The target, a DUF4365 domain-containing protein from a Chloroflexota bacterium: MADASADRALSFVVEQLAQRDLMLFRPIGTSMEVDLAVRGGDGRYVEVRVRSAADGTRTFEVPRLRDRPNLFIVGVVWDGGAPSESWVLPAHVFDRFADGAPNGPRTLDLDADEAEPLGERLAVYKDRWALIAEFSKFHSTLSDPLALQVPLAMG

The starting design, an 86-residue minibinder: MRRFRRSSRVYDEDEGELKITVEGDKDDVIVRIRVNGREVGRLIVEAEEIEVYPVRLRSRTLYVQVYRDKDGDVDITVAERIRRRR

In silico complex, binder last:
Amino acid sequence: MADASADRALSFVVEQLAQRDLMLFRPIGTSMEVDLAVRGGDGRYVEVRVRSAADGTRTFEVPRLRDRPNLFIVGVVWDGGAPSESWVLPAHVFDRFADGAPNGPRTLDLDADEAEPLGERLAVYKDRWALIAEFSKFHSTLSDPLALQVPLAMG
Amino acid sequence: MRRFRRSSRVYDEDEGELKITVEGDKDDVIVRIRVNGREVGRLIVEAEEIEVYPVRLRSRTLYVQVYRDKDGDVDITVAERIRRRR
Repeated sequence: MADASADRALSFVVEQLAQRDLMLFRPIGTSMEVDLAVRGGDGRYVEVRVRSAADGTRTFEVPRLRDRPNLFIVGVVWDGGAPSESWVLPAHVFDRFADGAPNGPRTLDLDADEAEPLGERLAVYKDRWALIAEFSKFHSTLSDPLALQVPLAMG
Repeated sequence: MRRFRRSSRVYDEDEGELKITVEGDKDDVIVRIRVNGREVGRLIVEAEEIEVYPVRLRSRTLYVQVYRDKDGDVDITVAERIRRRR
């Protein structure tokens, strides 16, 4: 039986990226470490791995994370069967904030930390598809949420 | 540093044989792309970059995606382009 939520998450992400006129590529074969390759508007290629949040949660699980500079983990959060949030997370950011051992399953819970929920600390990555679409503009600051709050172009 | 040679193979009975080989060392990685034994492409791959090379087969185009990490290890993926409906 296919995982319907995972299929819907991938379709949603494909729709979002295609709406921005990005070239999308889907791997064929047995490896499931990367769901998409994307040619951004600036001509750079990035990889995307799509995760669907567990039902009723804002939690993303990755069975094995291979941190590489051009990889994004895009998490989809649901409300009433419809996508309500998209979290465009560089793999390095996911790696830094996720629970779990480096060589095992990793879990990132946006509601973790009562004092300052992780979702608030990482808010700059919410719905920010520009990080993929204009990857060359942001790649040197992707791991620094404070630097990403500055909208100015860097020369 | 020792040179390494690796091979990756994708077989498609209707479109022919696509064979991808990787050779070189940690600093100089070359990816060669062959269709039915004939070299159709050659890539010099920069570290920590993704390169995507289109390969025209008989009736369709496949895309060879190459990532080379900082240690010289190469990941090769064969992909299809996703297109919107007209």

The site centres on the target strand from Met23 to Pro27. The binder's seventh strand and following loop run alongside it, making backbone hydrogen bonds to target Leu24, Arg26 and Ile28. To one side lie the target's helical Val14 and Ala18; elsewhere the binder meets target Tyr45, Glu47 and a basic loop bearing Arg66 and Arg68. All structures and binding outcomes here are computed, not measured. Each trial alters the working design, the best binder up to that point.

## Trial 1: positions 67, 77 and 82

The binder with Tyr67Asp, Thr77Val and Ile82Trp is predicted to bind less avidly than the starting design, which is retained. The original side chains rest against target Arg68, Pro27 and the patch around Val14 and Leu24, respectively. The variant cannot be placed reliably on the target, and no single change can be blamed.

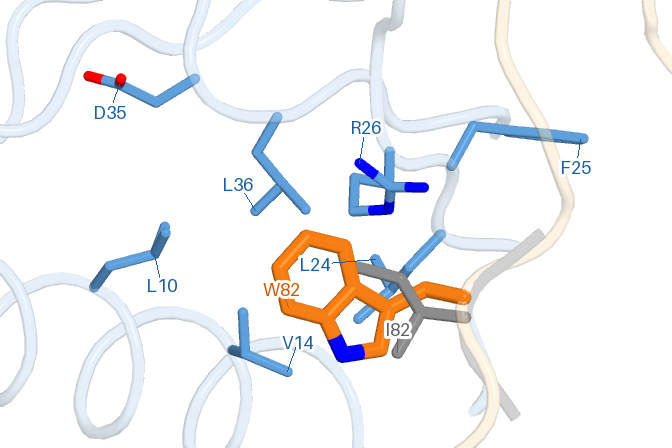
Ile82Trp near target Val14, Leu24 and Phe25, with the old side chain gray, the new one orange and target residues blue. Only one of the repeated predictions is pictured each time, with dashes for its possible hydrogen bonds; only those that persist from model to model count as bonds in the text.

## Trial 2: position 84

For Arg84Glu, the predicted effect on binding is neutral. The binder's loop arginine lies against target Ala18, whereas glutamate finds no lasting partner, suggesting that this contact contributes little. The change is not adopted.

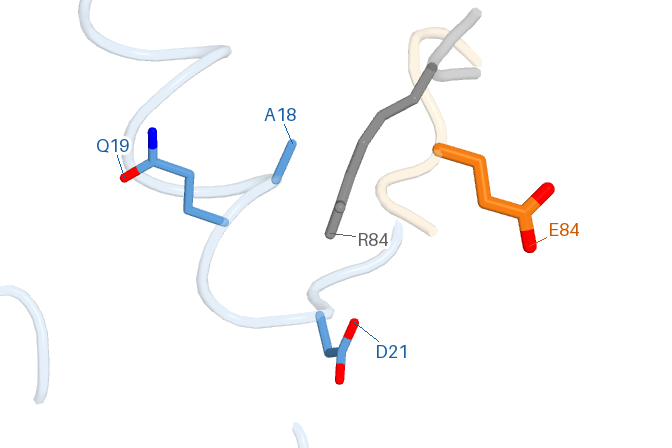
Arg84Glu with target Ala18, Gln19 and Asp21.

## Trial 3: position 75

Asp75Ser is computed to be unfavorable for binding. On the binder's seventh strand, aspartate forms salt bridges with target Arg66 and Arg68, while serine offers only a hydrogen bond to Arg68. A neutral hydroxyl is probably a poor substitute for negative charge beside this basic loop, and aspartate stays.

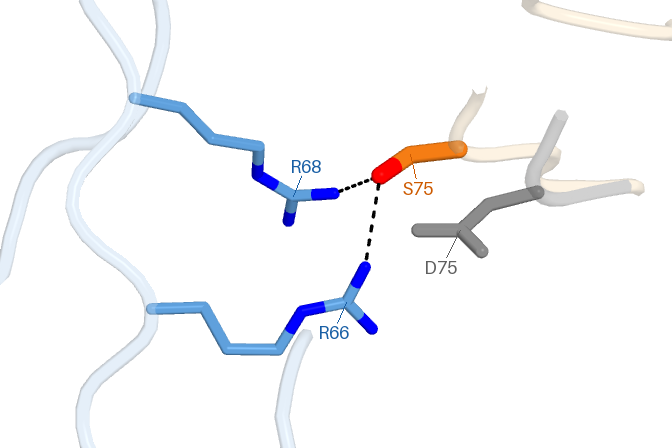
Asp75Ser with target Arg66 and Arg68.

## Trial 4: positions 75, 80 and 81

Modelled binding of the Asp75Ser, Glu80Pro and Arg81Tyr variant shows a large loss relative to the working design. Originally, binder Glu80 pairs its backbone with target Arg26, and binder Arg81 lies over target Met23 and Phe25. The variant has no dependable docked arrangement and is discarded. Proline lacks an amide hydrogen and may disrupt strand pairing, compounding the cost of the serine, but its share is not isolated.

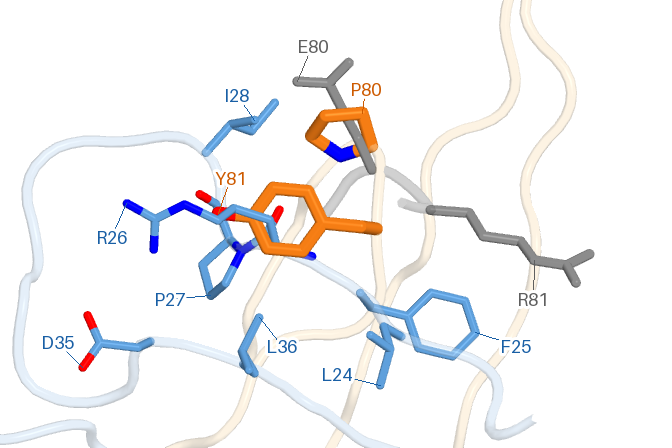
Glu80Pro and Arg81Tyr, laid onto the earlier design's pose, with target Leu24 through Ile28.

## Trial 5: position 75

With Asp75Asn, the binder is expected to hold the target less avidly than the working design does. The salt bridges to target Arg66 and Arg68 give way to a glancing contact with Arg68. Binder Glu48 also leaves target Pro69, and binder Ile50 leaves target Val46 and Glu47. Asparagine nearly matches aspartate in shape, so charge seems to be what matters in this design. Aspartate is kept.

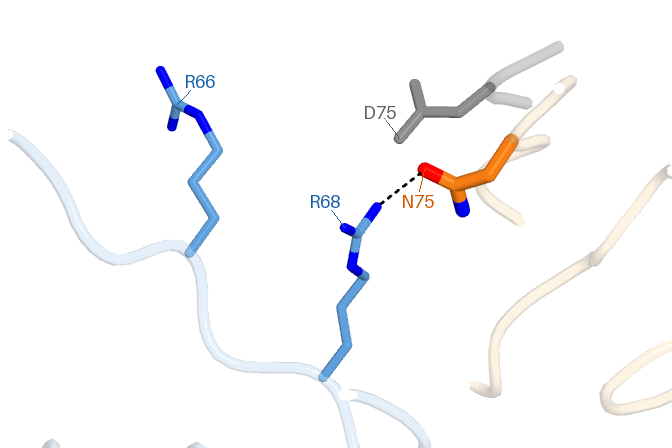
Asp75Asn with target Arg66 and Arg68.

## Trial 6: position 52

The computed effect of Val52Ile on binding is unfavorable. Valine, on the binder's fifth strand, meets target Tyr45. Isoleucine also reaches target Phe25, but binder Ala79 loses its own contact with that ring. The extra methyl group may disturb neighbouring packing, and valine remains.

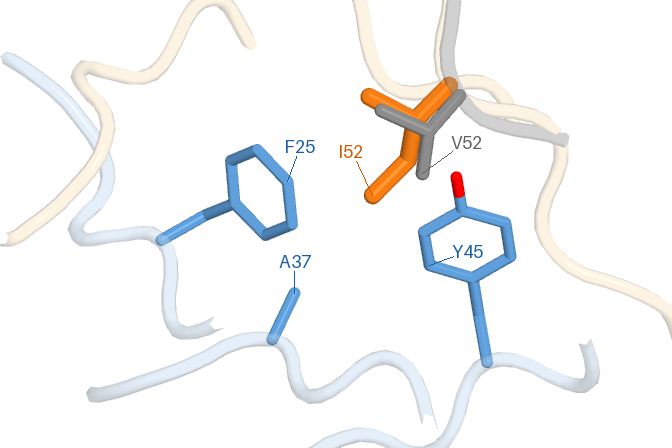
Val52Ile with target Phe25, Ala37 and Tyr45.

## Trial 7: position 49

Glu49Lys is predicted to be unfavorable for binding. The fifth-strand glutamate forms a salt bridge with target Arg44, while lysine makes no consistent contact. The binder shifts: its Tyr63 gains target Tyr45, but its Glu48 loses target Pro69 and its Ile50 loses target Tyr45 and Val46. Reversing the charge opposite an arginine plausibly unsettles this edge, and the change is dropped.

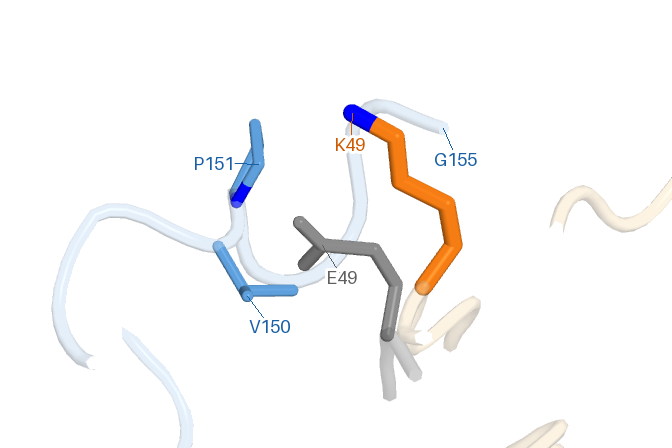
Glu49Lys, with the old binder laid onto the new pose, and target Val150, Pro151 and Gly155.

## Trial 8: positions 52, 75 and 77

For Val52Leu, Asp75Tyr and Thr77Asn together, the result is a loss in predicted binding. The original residues engage target Tyr45, the basic loop and Pro27, respectively; the variant's placement is too uncertain to assign new contacts. Removing the aspartate may contribute, as in earlier trials, but the effects cannot be separated. None is carried forward.

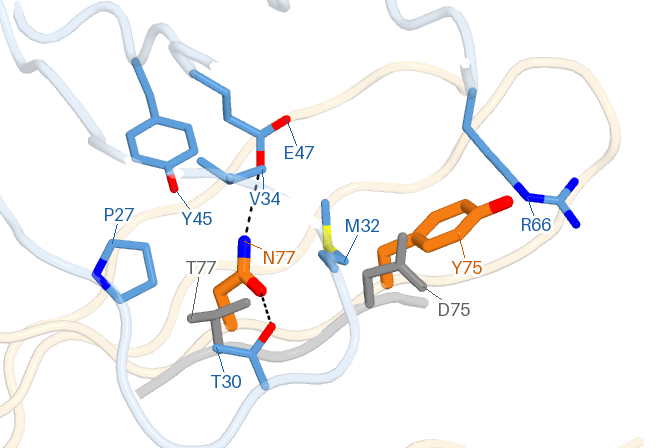
Thr77Asn and Asp75Tyr with target Pro27, Val34, Glu47 and Arg66.

## Trial 9: position 65

The binder with Gln65Arg is predicted to bind more avidly than the working design, and replaces it. Glutamine, on the sixth strand, only grazes target Phe25 and Ala37, whereas arginine forms a salt bridge with target Glu47. This pairing apparently outweighs several costs: the new charge sits near target Arg68, binder Ile50 loses target Asn70, and binder Asp75 loses its bridges to target Arg66 and Arg68. Those bridges thus seem dispensable once the binder has Arg65.

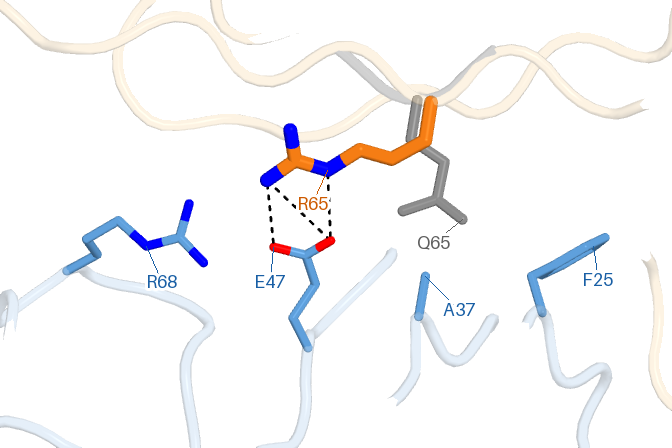
Gln65Arg with target Phe25, Ala37, Glu47 and Arg68.

## Trial 10: position 79

Ala79Leu has a favorable effect on modelled binding and joins the working design. Alanine, on the seventh strand, touches only target Phe25, while leucine spans Phe25, Arg26 and Pro27, probably burying more nonpolar surface at the centre of the site.

The surroundings also adjust. Binder Asp69 gains a salt bridge with target Arg66, binder Thr77 meets target Pro27, and binder Asp75 approaches the similarly charged target Glu33. Binder Glu49, Ile50 and Val52 lose contact with target Arg44, Val46 and Phe25, respectively.

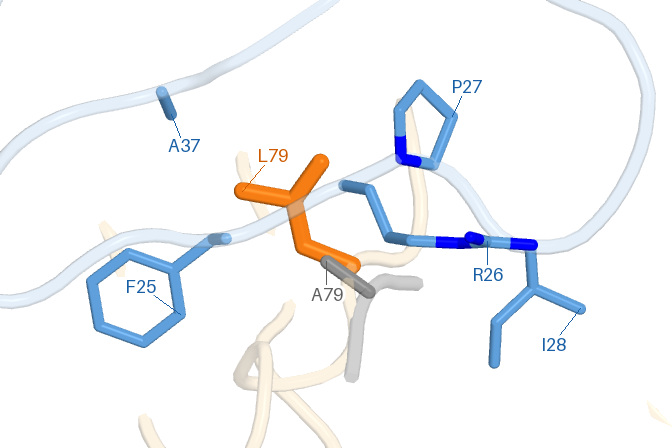
Ala79Leu with target Phe25, Arg26 and Pro27.

## Trial 11: position 77

Thr77Ile is predicted to be neutral for binding. Isoleucine keeps the seventh strand's contact with target Pro27 and adds Val34, but salt bridges from binder Asp69 to target Arg66 and from binder Glu80 to target Arg26 disappear. Gains and losses may cancel, and threonine stays.

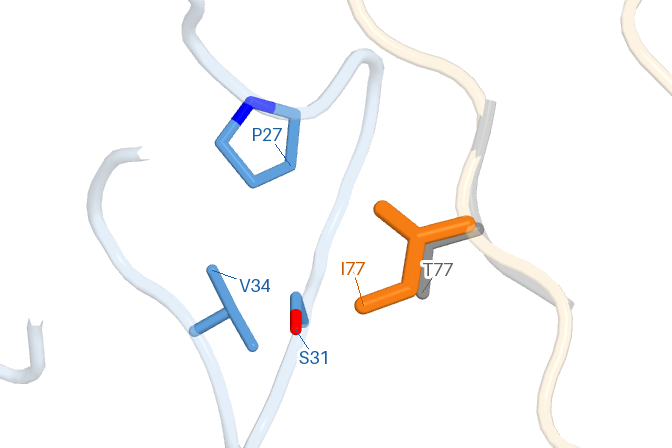
Thr77Ile with target Pro27, Ser31 and Val34.

## Trial 12: positions 54, 63 and 68

Computed binding of the Pro54Arg, Tyr63His and Arg68Val variant is on a par with the working design. Binder positions 54 and 68 have no persistent target partner before or after, and histidine on the sixth strand rests against target Phe25 as tyrosine does. Binder Leu79 gains target Ala37, while binder Ile50 and Ile82 lose target Glu47 and Val14, respectively. The working design is unchanged.

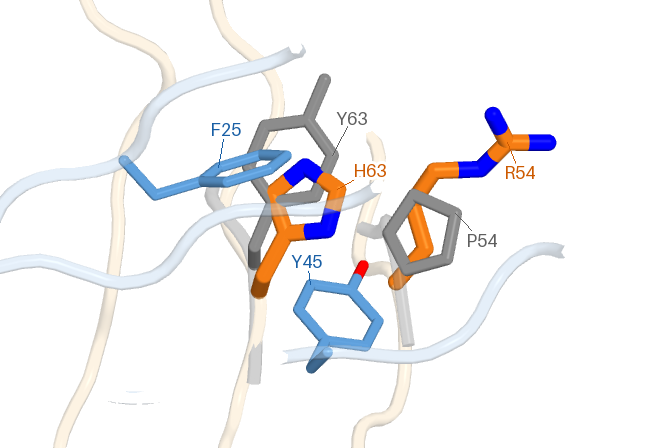
Tyr63His and Pro54Arg with target Phe25 and Tyr45.

## Trial 13: positions 8, 50 and 82

With Ser8Lys, Ile50Tyr and Ile82Phe, the binder is expected to bind more avidly than the working design, and all three changes are kept. Neither residue at binder position 8, on the first strand, engages the target steadily. Binder Ile50 touches only target Glu47, whereas tyrosine lies against Tyr45, Glu47 and Asn70 and hydrogen-bonds to Glu47. Binder Phe82 preserves the contacts with target Val14, Leu24, Phe25 and Arg26, including the backbone bond to Leu24. Either ring may improve the fit, but neither is tested alone.

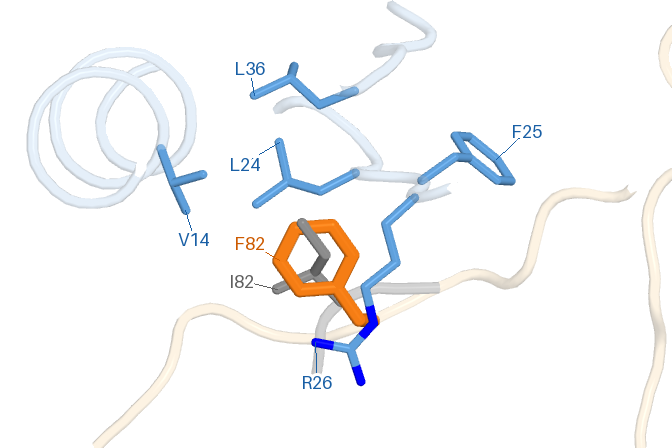
Ile82Phe with target Val14, Leu24, Phe25 and Arg26.

## Trial 14: positions 52, 79 and 82

For Val52Ala, Leu79Ala and Phe82Ile, the predicted effect on binding is strongly unfavorable. Binder Ala52 still meets target Tyr45, but binder Ala79 gives up target Arg26 and Pro27, and binder Ile82 gives up target Val14. Binder Glu80 also stops packing against target Arg26, while binder Asp75 is no longer near target Glu33. Shrinking these hydrophobic side chains together probably leaves the interface underfilled, and the variant is rejected.

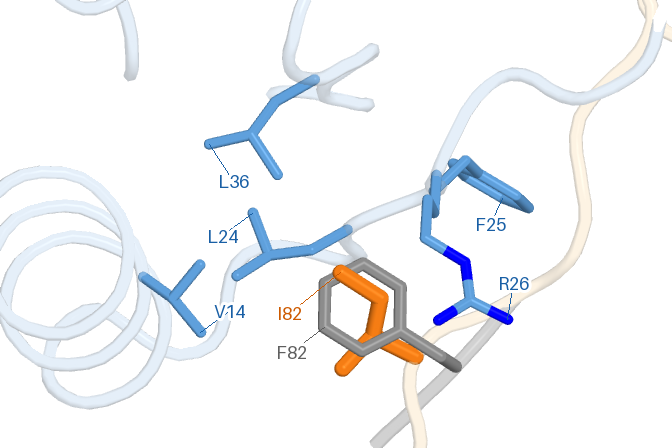
Phe82Ile with target Val14, Leu24, Phe25 and Arg26.

## Trial 15: position 67

Tyr67His is neutral for computed binding. Either ring, projecting from the sixth strand, lies against target Arg68, which may explain the tolerance. A new salt bridge between binder Asp73 and target Arg66 brings no evident net benefit, and tyrosine is retained.

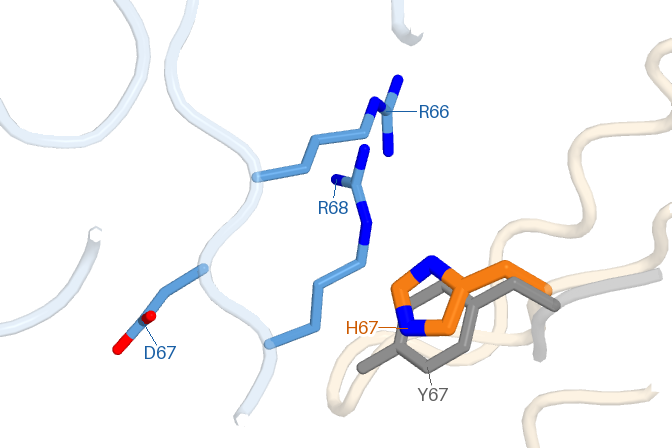
Tyr67His with target Arg66, Asp67 and Arg68.

## Trial 16: position 79

The Leu79Trp variant shows a loss in predicted binding relative to the working design. Tryptophan keeps leucine's contacts and extends to target Ala37, Tyr45 and Glu47, but binder Asp69 loses its bridge to target Arg66 and binder Arg84 leaves target Ala18. The indole may be too bulky to fit without disturbing the rest of the interface. Leucine stays.

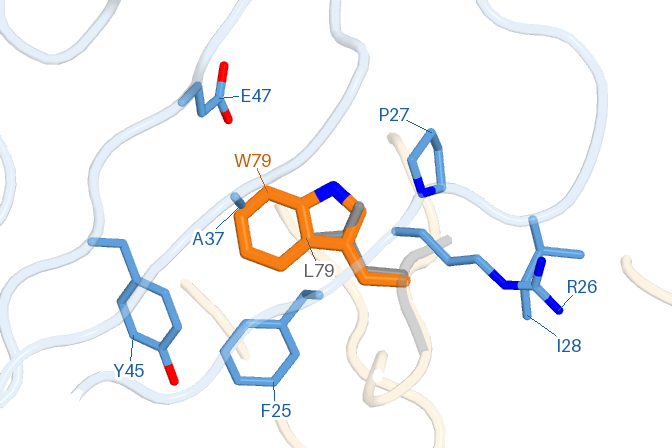
Leu79Trp with target Phe25, Pro27, Ala37, Tyr45 and Glu47.

## The final design and the target's preferences

The best design comes from trial 13, carries Ser8Lys, Ile50Tyr, Gln65Arg, Ala79Leu and Ile82Phe, and is predicted to bind far better than the start, with a confidently modelled interface.

Its sequence: MRRFRRSKRVYDEDEGELKITVEGDKDDVIVRIRVNGREVGRLIVEAEEYEVYPVRLRSRTLYVRVYRDKDGDVDITVLERFRRRR

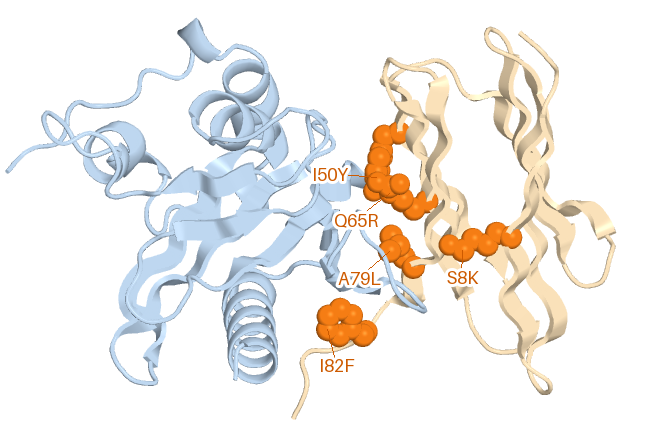
The final complex, with the target pale blue, the binder pale orange and side chains that differ from the start as orange spheres.

The predictions favor a binder whose backbone at positions 78, 80 and 82 pairs with target Ile28, Arg26 and Leu24, supported by hydrophobic side chains of fitting size. At binder position 79, over target Phe25 to Pro27, leucine is preferred to both alanine and tryptophan. At 52, against target Tyr45, valine is preferred to isoleucine. Target Glu47 is well served by binder Arg65, and binder Tyr50 and Phe82 are favored as part of a joint change. Binder positions 63, 67, 77 and 84 appear more tolerant.

The predictions argue against stripping bulk from the hydrophobic contacts and, less certainly, against proline in the pairing strand. Removing the charge of binder Asp75 or reversing that of binder Glu49 is also disfavored while they pair with target arginines, although neither keeps those bridges in the final design.